# A nanobody interface with a Fusobacterium EndoU domain

The starting design was a nanobody directed at a bacterial EndoU nuclease domain-containing protein from Fusobacterium. All structures and binding changes described here were computed, and none was observed experimentally.

Target sequence: MTMPIEMQEHVFGEVKHLRNGTIKTTEEYAVSNQVKIRNITNIQYNNVFQAKVEIYDPVTNQYILKSNNNGLSTFFPVYWTRERILIEAESAFGNRVSHSNPNMLNKGFYEGKTKSGVKVDIGRKTLYPQERQ

Starting nanobody: QVQLVESGGRLVQTGGSLRLSCAASGDISSVDEMGWFRQAPGKEREFVAAIEWSSGRPYYADSVAGRFTISRDNAKNTVALQMNSLKPEDTAIYYCAAADDLNDDDDFVYWGQGTQVTVSS

Co-folded model of the target and the binder:
Amino acid sequence: MTMPIEMQEHVFGEVKHLRNGTIKTTEEYAVSNQVKIRNITNIQYNNVFQAKVEIYDPVTNQYILKSNNNGLSTFFPVYWTRERILIEAESAFGNRVSHSNPNMLNKGFYEGKTKSGVKVDIGRKTLYPQERQ
Amino acid sequence: QVQLVESGGRLVQTGGSLRLSCAASGDISSVDEMGWFRQAPGKEREFVAAIEWSSGRPYYADSVAGRFTISRDNAKNTVALQMNSLKPEDTAIYYCAAADDLNDDDDFVYWGQGTQVTVSS
């Protein structure tokens, strides 16, 4: 049982140049060399945290501020390696259940918990830590 | 604006098969994903299946994986849902939905009016 490759890629963020000329960032959930962290906030007991983020756009060669959720993303712990993030996310994906929040369920979301107990939301293309642990 | 029209919903017996179709029209050049949701009486609407328009990559809810197949016809701007091994719990109004490339990857913004599927014991 494995996450779709697109879901694996979404964990680490990207910039999309849409057909109408608009630039959209994906949700970013892991620290990487494509990401500038600006303001770390809300560090939780398991080291899941929130921060404002900029994502590198190779087309413009600039960092673009994330536009949704007031620029905030919720991140896996900063000292988790890329490999650990994928292993933990795969565990949560494999044990996913229907989301308990009706609003998320109506969007087709599942919820899961990694081996380390990090709670995640899981869409059809996305997997990210929940804001509240 | 995008308009979505479903067809094919009907009464079938348990174990039967049914094919739903959804035709898209309007400003469809911005649509990057189409899919199906369903809502049974007294229950929340739930995701069934979706397909990315350009790649053809499908996504399925766990409850239908292996029984339902989503497909697209780019020339006709349609998606279809082949439903096999139908169960009474598949009884619902099935809604076609579409996401455009200006929205979050998981957000569907255009919705059809629905087609009723009833699976009898």
């Amino acid at each position: 049982m494995t996450m779709p490759i697109e879901m694996q890629e979404h964990v680490f963020g990207e910039v999309k140049h849409l057909r109408n000329g608009t630039i959209k960032t994906t949700e970013e959930y892991a620290v990487s060399n494509q990401v500038k962290i600006r303001n770390i906030t809300n560090i939780q007991y398991n080291n899941v945290f929130q921060a404002k983020v900029e994502i590198y756009d190779p087309v413009t060669n600039q960092y673009i501020l994330k536009s949704n959720n007031n620029g905030l993303s919720t991140f896996f712990p900063v000292y988790w390696t890329r490999e650990r993030i994928l292993i933990e996310a795969e565990s949560a994906f494999g044990n996913r259940v229907s989301h308990s929040n009706p609003n998320m369920l109506n969007k087709g979301f599942y919820e899961g918990k990694t081996k380390s107990g990090v709670k995640v939301d899981i869409g059809r293309k996305t997997l990210y830590p929940q804001e509240r642990q | 604006q995008v308009q979505l029209v479903e067809s094919g919903g009907r009464l079938v017996q348990t174990g039967g098969s049914l094919r739903l179709s959804c035709a898209a029209s309007g400003d469809i050049s911005s649509v990057d994903e189409m899919g199906w949701f369903r809502q049974a009486p007294g229950k929340e609407r739930e995701f069934v299946a979706a397909i990315e328009w350009s790649s053809g990559r499908p996504y399925y809810a766990d409850s239908v994986a292996g029984r339902f197949t989503i497909s697209r016809d780019n020339a006709k701007n349609t998606v279809a849902l082949q439903m096999n091994s139908l169960k009474p719990e598949d009884t619902a109004i099935y809604y076609c939905a579409a996401a455009d490339d200006l929205n979050d990857d998981d957000d569907f913004v255009y919705w059809g009016q629905g087609t009723q599927v009833t699976v009898s014991s």

The binder set acidic side chains against a largely basic surface. In CDR3, D101, D105, D106 and D107 formed salt bridges with target R19, K24, R124 and K107, respectively (numbering is sequential along each chain). Binder E33 and E52 also paired with target K125, while Y59 and R57 in CDR2 reached the helical target residue E6. The starting design served as the first running best.

## Contacts around target R124 and K125

The binder was first changed by D106Y and D107Y, and the predicted consequence was weaker binding. Binder D106 had made a salt bridge with target R124 and a hydrogen bond with T126, while D107 had paired with target K107. The variant could not be placed reliably, plausibly because bulky, neutral rings replaced both charges.

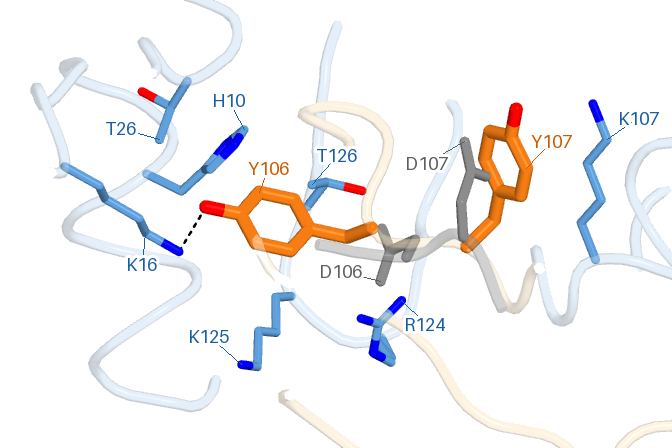
D106Y and D107Y near target K107, R124 and T126, with old side chains in gray, new ones in orange and target residues in blue. These views use one predicted model apiece and draw its polar contacts as dashes; the discussion ignores those that don't recur across predictions.

Benchmarked against the running best, the E52G and Y59P variant ranked lower for predicted binding. Its position was uncertain. Glycine removed a salt bridge to target K125, and proline removed a ring that had hydrogen-bonded to E6 and rested against R124 and K125. Either could also have disturbed the CDR2 backbone.

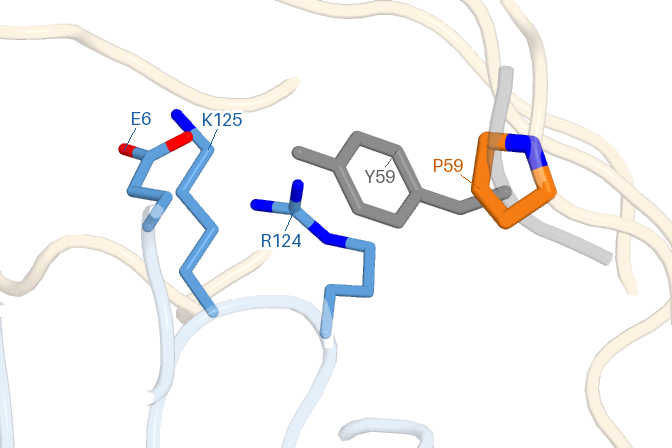
Y59P beside target E6, R124 and K125.

The variant combining S29T, Y59V and F108E was classed as lowering computed affinity. Binder S29 had only grazed target R19, whereas Y59 and F108 had both lain against R124. Loss of this aromatic packing may have mattered, but no dependable complex emerged to confirm it.

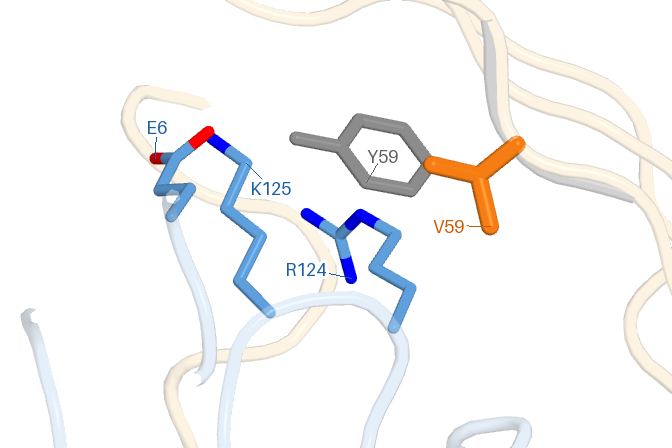
Y59V, overlaid on the earlier design's pose, with target E6, R124 and K125.

## The R19 loop, K24 and neighbouring contacts

The V31I and N103Q variant was expected to keep roughly the affinity of the running best, which stayed in place. Binder I31 gained a backbone hydrogen bond to target R19, and Q103 retained one to K24. Such main-chain bonds need no particular side chain, which may explain the tolerance.

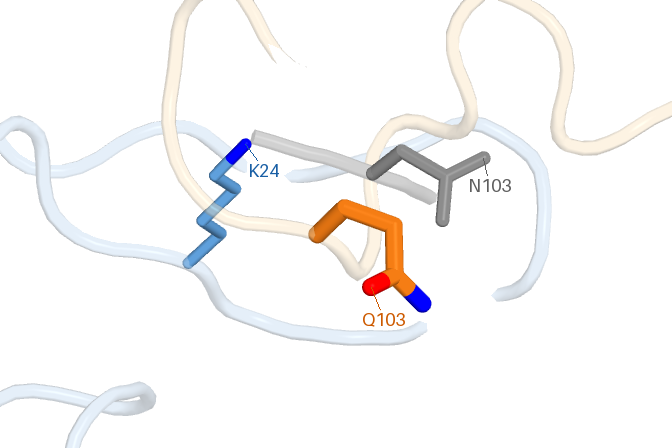
N103Q beside target K24.

With R57W, D105N and D107G, modelled affinity appeared lower than that of the running best. The mutations removed the charges that had paired with target E6, K24 and K107, respectively. The variant had no well-defined pose, and the individual costs could not be separated.

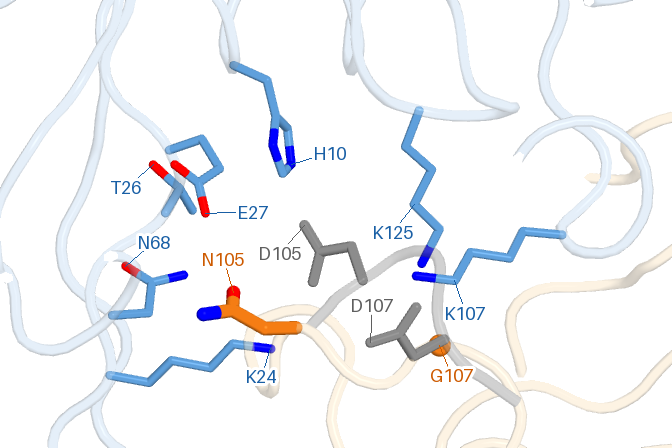
D105N and D107G, overlaid on the earlier design's pose, near target K24, K107 and K125.

The binder was next changed by Y59R and D106E, which impaired predicted binding and left its placement uncertain. Arginine put a positive charge where tyrosine had touched target R124 and K125. Glutamate preserved the charge of D106, but its extra length may have spoiled the fit against R124 and T126.

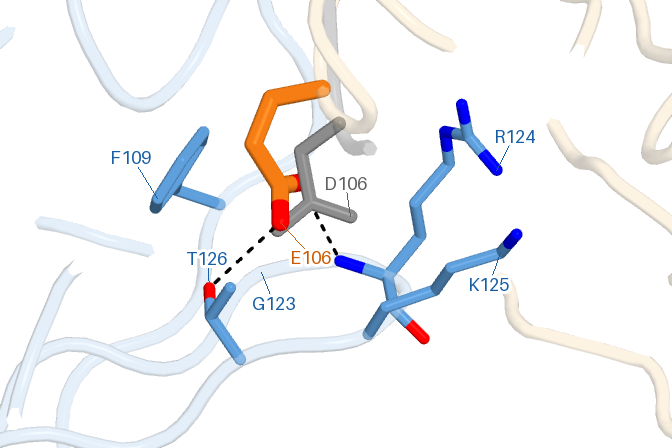
D106E among target F109, G123, R124, K125 and T126.

Against the running best, the S29G, S30F and D105L variant ranked about equally for computed binding and was not adopted. Binder G29 still brushed target R19, and F30 packed against it in place of a backbone hydrogen bond. The new leucine gave up the salt bridge to target K24 but contacted H10, T26 and T126, while binder D106 gained hydrogen bonds to the target backbone. These gains may have offset the lost charge pair.

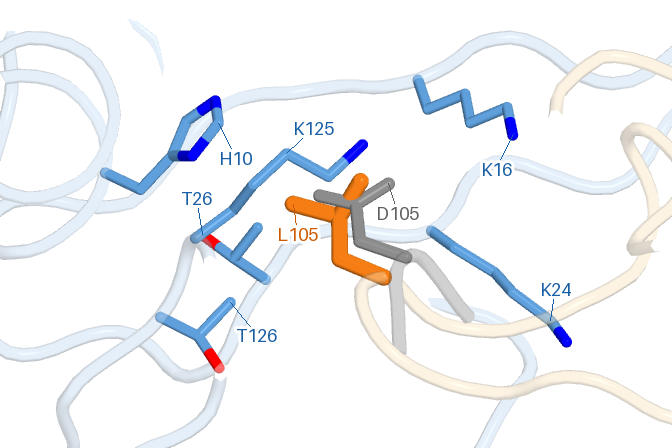
D105L near target H10, K24, T26 and T126.

The variant carrying D101S, L102V and D104N was classed as roughly preserving predicted affinity and was likewise set aside. Binder positions 101 and 102 lost their packing on target L18, and the salt bridge to R19 disappeared. Neutralizing D104 perhaps compensated by easing repulsion from target E27, or the lost contacts may have contributed little.

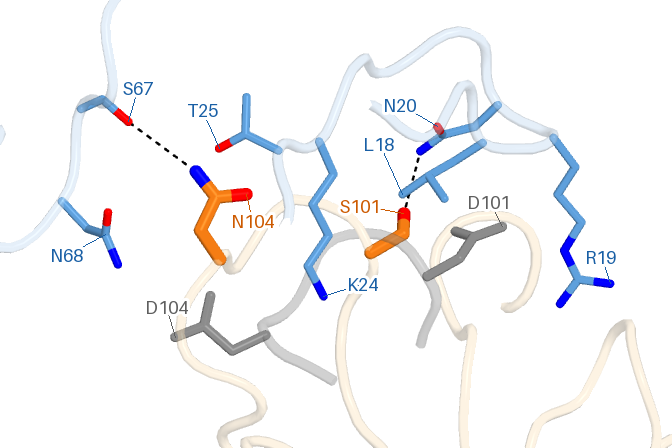
D101S and D104N near target L18, R19, K24 and N68.

The N103P and D105Y variant was predicted to lose affinity, and no reliable arrangement was found for it. Binder N103 had made a backbone hydrogen bond to target K24, and D105 a salt bridge. Since leucine had been tolerated at 105, a loop constrained by proline or crowded by tyrosine seemed likelier than charge loss alone.

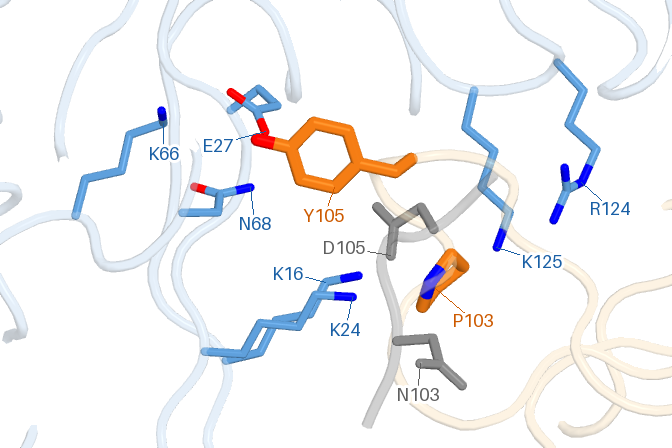
D105Y and N103P, overlaid on the earlier design's pose, near target K24, N68 and K125.

## The R124 strand region and its flanks

With E33D and F108L, computed affinity appeared lower than that of the running best. Both original residues had packed against target R124, and E33 had formed salt bridges with R124 and K125. The smaller replacements may have fallen short of these partners, although the variant's placement was too uncertain to tell.

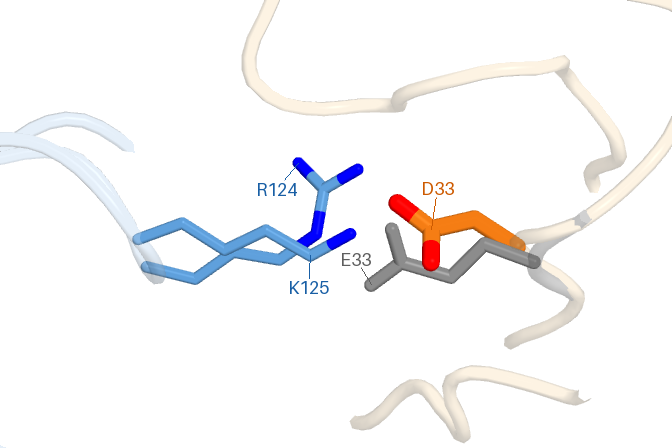
E33D, overlaid on the earlier design's pose, with target R124 and K125.

The binder was then changed by A50Q and D101E, and a large enhancement of predicted binding followed. Binder A50 in CDR2 had scarcely reached target R124, whereas glutamine packed against it and formed a hydrogen bond. E101 stayed against target L18 without the former R19 salt bridge. The pose shifted, bringing binder W53 onto R19 and R45 against target N106, while E33 lost contact with R124. The new contacts of Q50 offered a plausible explanation, but neither mutation was tested alone. Both were carried forward in the new running best.

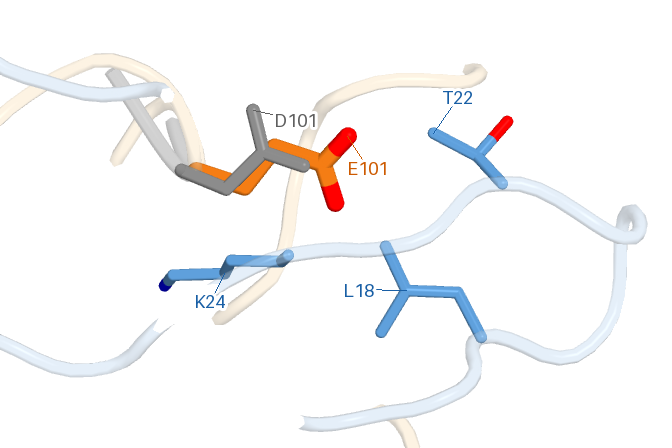
D101E near target L18, T22 and K24, with the old binder overlaid on the new pose.

Benchmarked against this design, the R57K, Y59E and N103S variant ranked higher for predicted binding and became the running best. Binder K57 kept the salt bridge to target E6. E59 remained against target K125, where a negative charge may have helped despite the nearby E6; an aromatic ring was evidently not required in this background. S103 made a backbone hydrogen bond to target K24, and binder S29 and D32 gained bonds to N20 and K16, respectively.

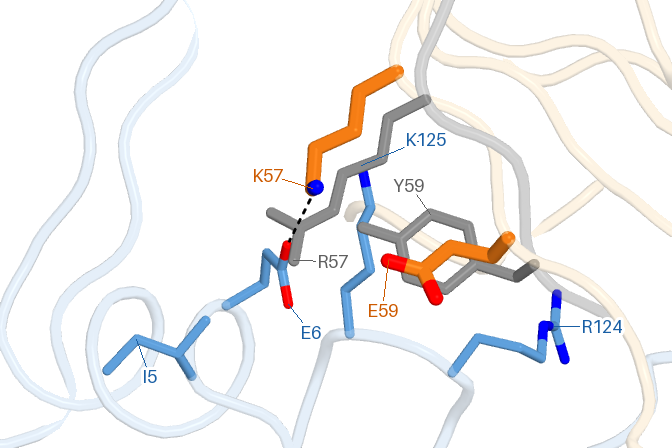
Y59E and R57K beside target E6, R124 and K125.

## The CDR1 and CDR3 anchors

The variant combining V31I, E101N and S103D was classed as sharply lowering modelled affinity, with no trustworthy pose. Binder V31 and S103 had made backbone hydrogen bonds to target R19 and K24, while E101 had engaged N20, T22 and S67. V31I had been tolerated earlier, so suspicion fell on the CDR3 mutations, though the background had since changed.

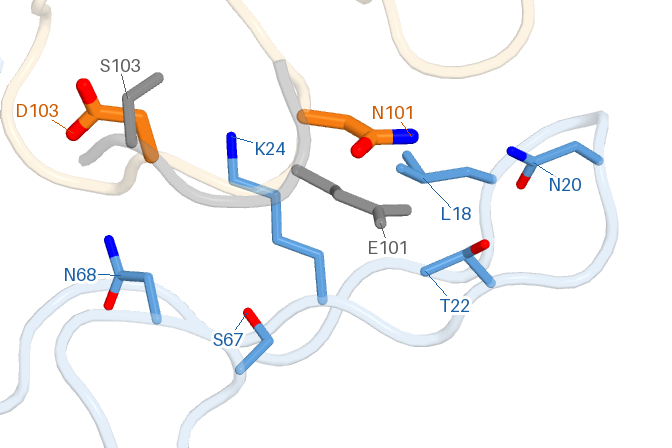
E101N and S103D near target N20, T22, K24 and S67.

The D100N and F108I variant was expected to lose much of its affinity. The binder shifted, and N100 exchanged a backbone hydrogen bond to target K24 for one to K16. Binder I108 lost the light contacts of phenylalanine with target K107 and R124. New salt bridges formed elsewhere, but apparently did not make up for the lost bonds from binder S29 to N20 and D32 to K24.

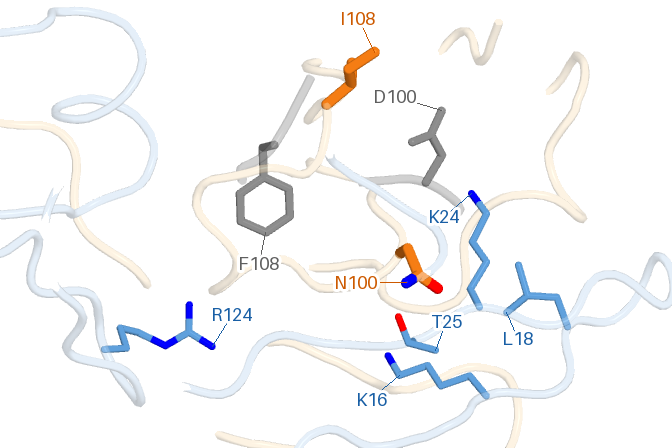
D100N and F108I with target K16, K24 and R124.

With S29K and D106L, predicted affinity appeared far lower, and the binder could not be positioned with confidence. Lysine introduced a positive charge beside target R19. Leucine could supply neither the salt bridge of D106 to target R124 nor its side-chain hydrogen bonds along R124, K125 and T126.

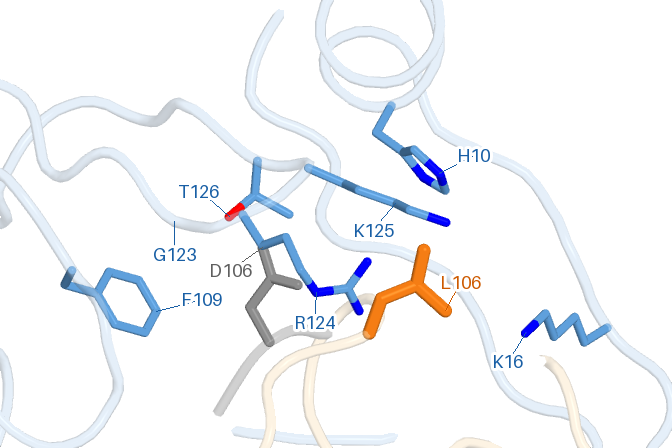
D106L among target F109, G123, R124, K125 and T126.

## What the target asks of a binder

The best design carried A50Q, R57K, Y59E, D101E and N103S. It was predicted to bind far better than the start, through an interface modelled with moderate confidence.

Final nanobody: QVQLVESGGRLVQTGGSLRLSCAASGDISSVDEMGWFRQAPGKEREFVAQIEWSSGKPEYADSVAGRFTISRDNAKNTVALQMNSLKPEDTAIYYCAAADELSDDDDFVYWGQGTQVTVSS

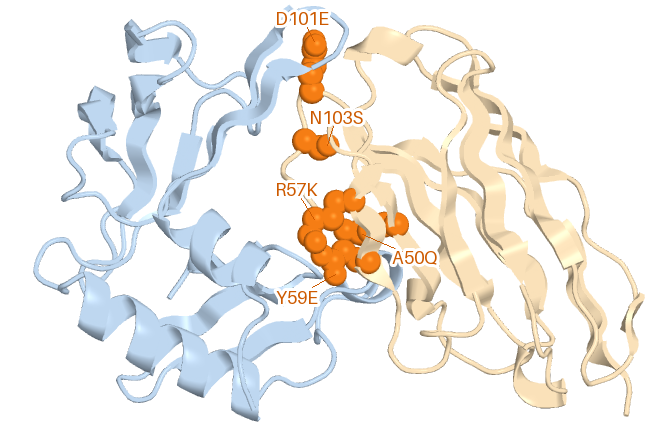
The final complex, with the target in pale blue, the binder in pale orange and the mutated side chains as orange spheres.

The predictions favored acidic and polar side chains around the target's basic residues. Binder D106 fitted against target R124 to T126, with Q50 also bonding to R124. Binder D32, E33, E52 and D105 served the target cluster of K16, K24 and K125, and D107 paired with K107. A basic residue at binder position 57 suited target E6, glutamate was accommodated at 59 and 101, and small residues at 29 and 103 made backbone bonds to N20 and K24.

Because mutations always came in groups, the cautions remain inferences. Every variant replacing binder D106, D107 or F108 fared worse, even with conservative substitutions at 106 and 108, although leucine was tolerated at 105. The predictions therefore favored keeping those residues, and avoiding proline at 59 or 103, shortened side chains at 33 or 52, and positive charge facing target R19 or K125.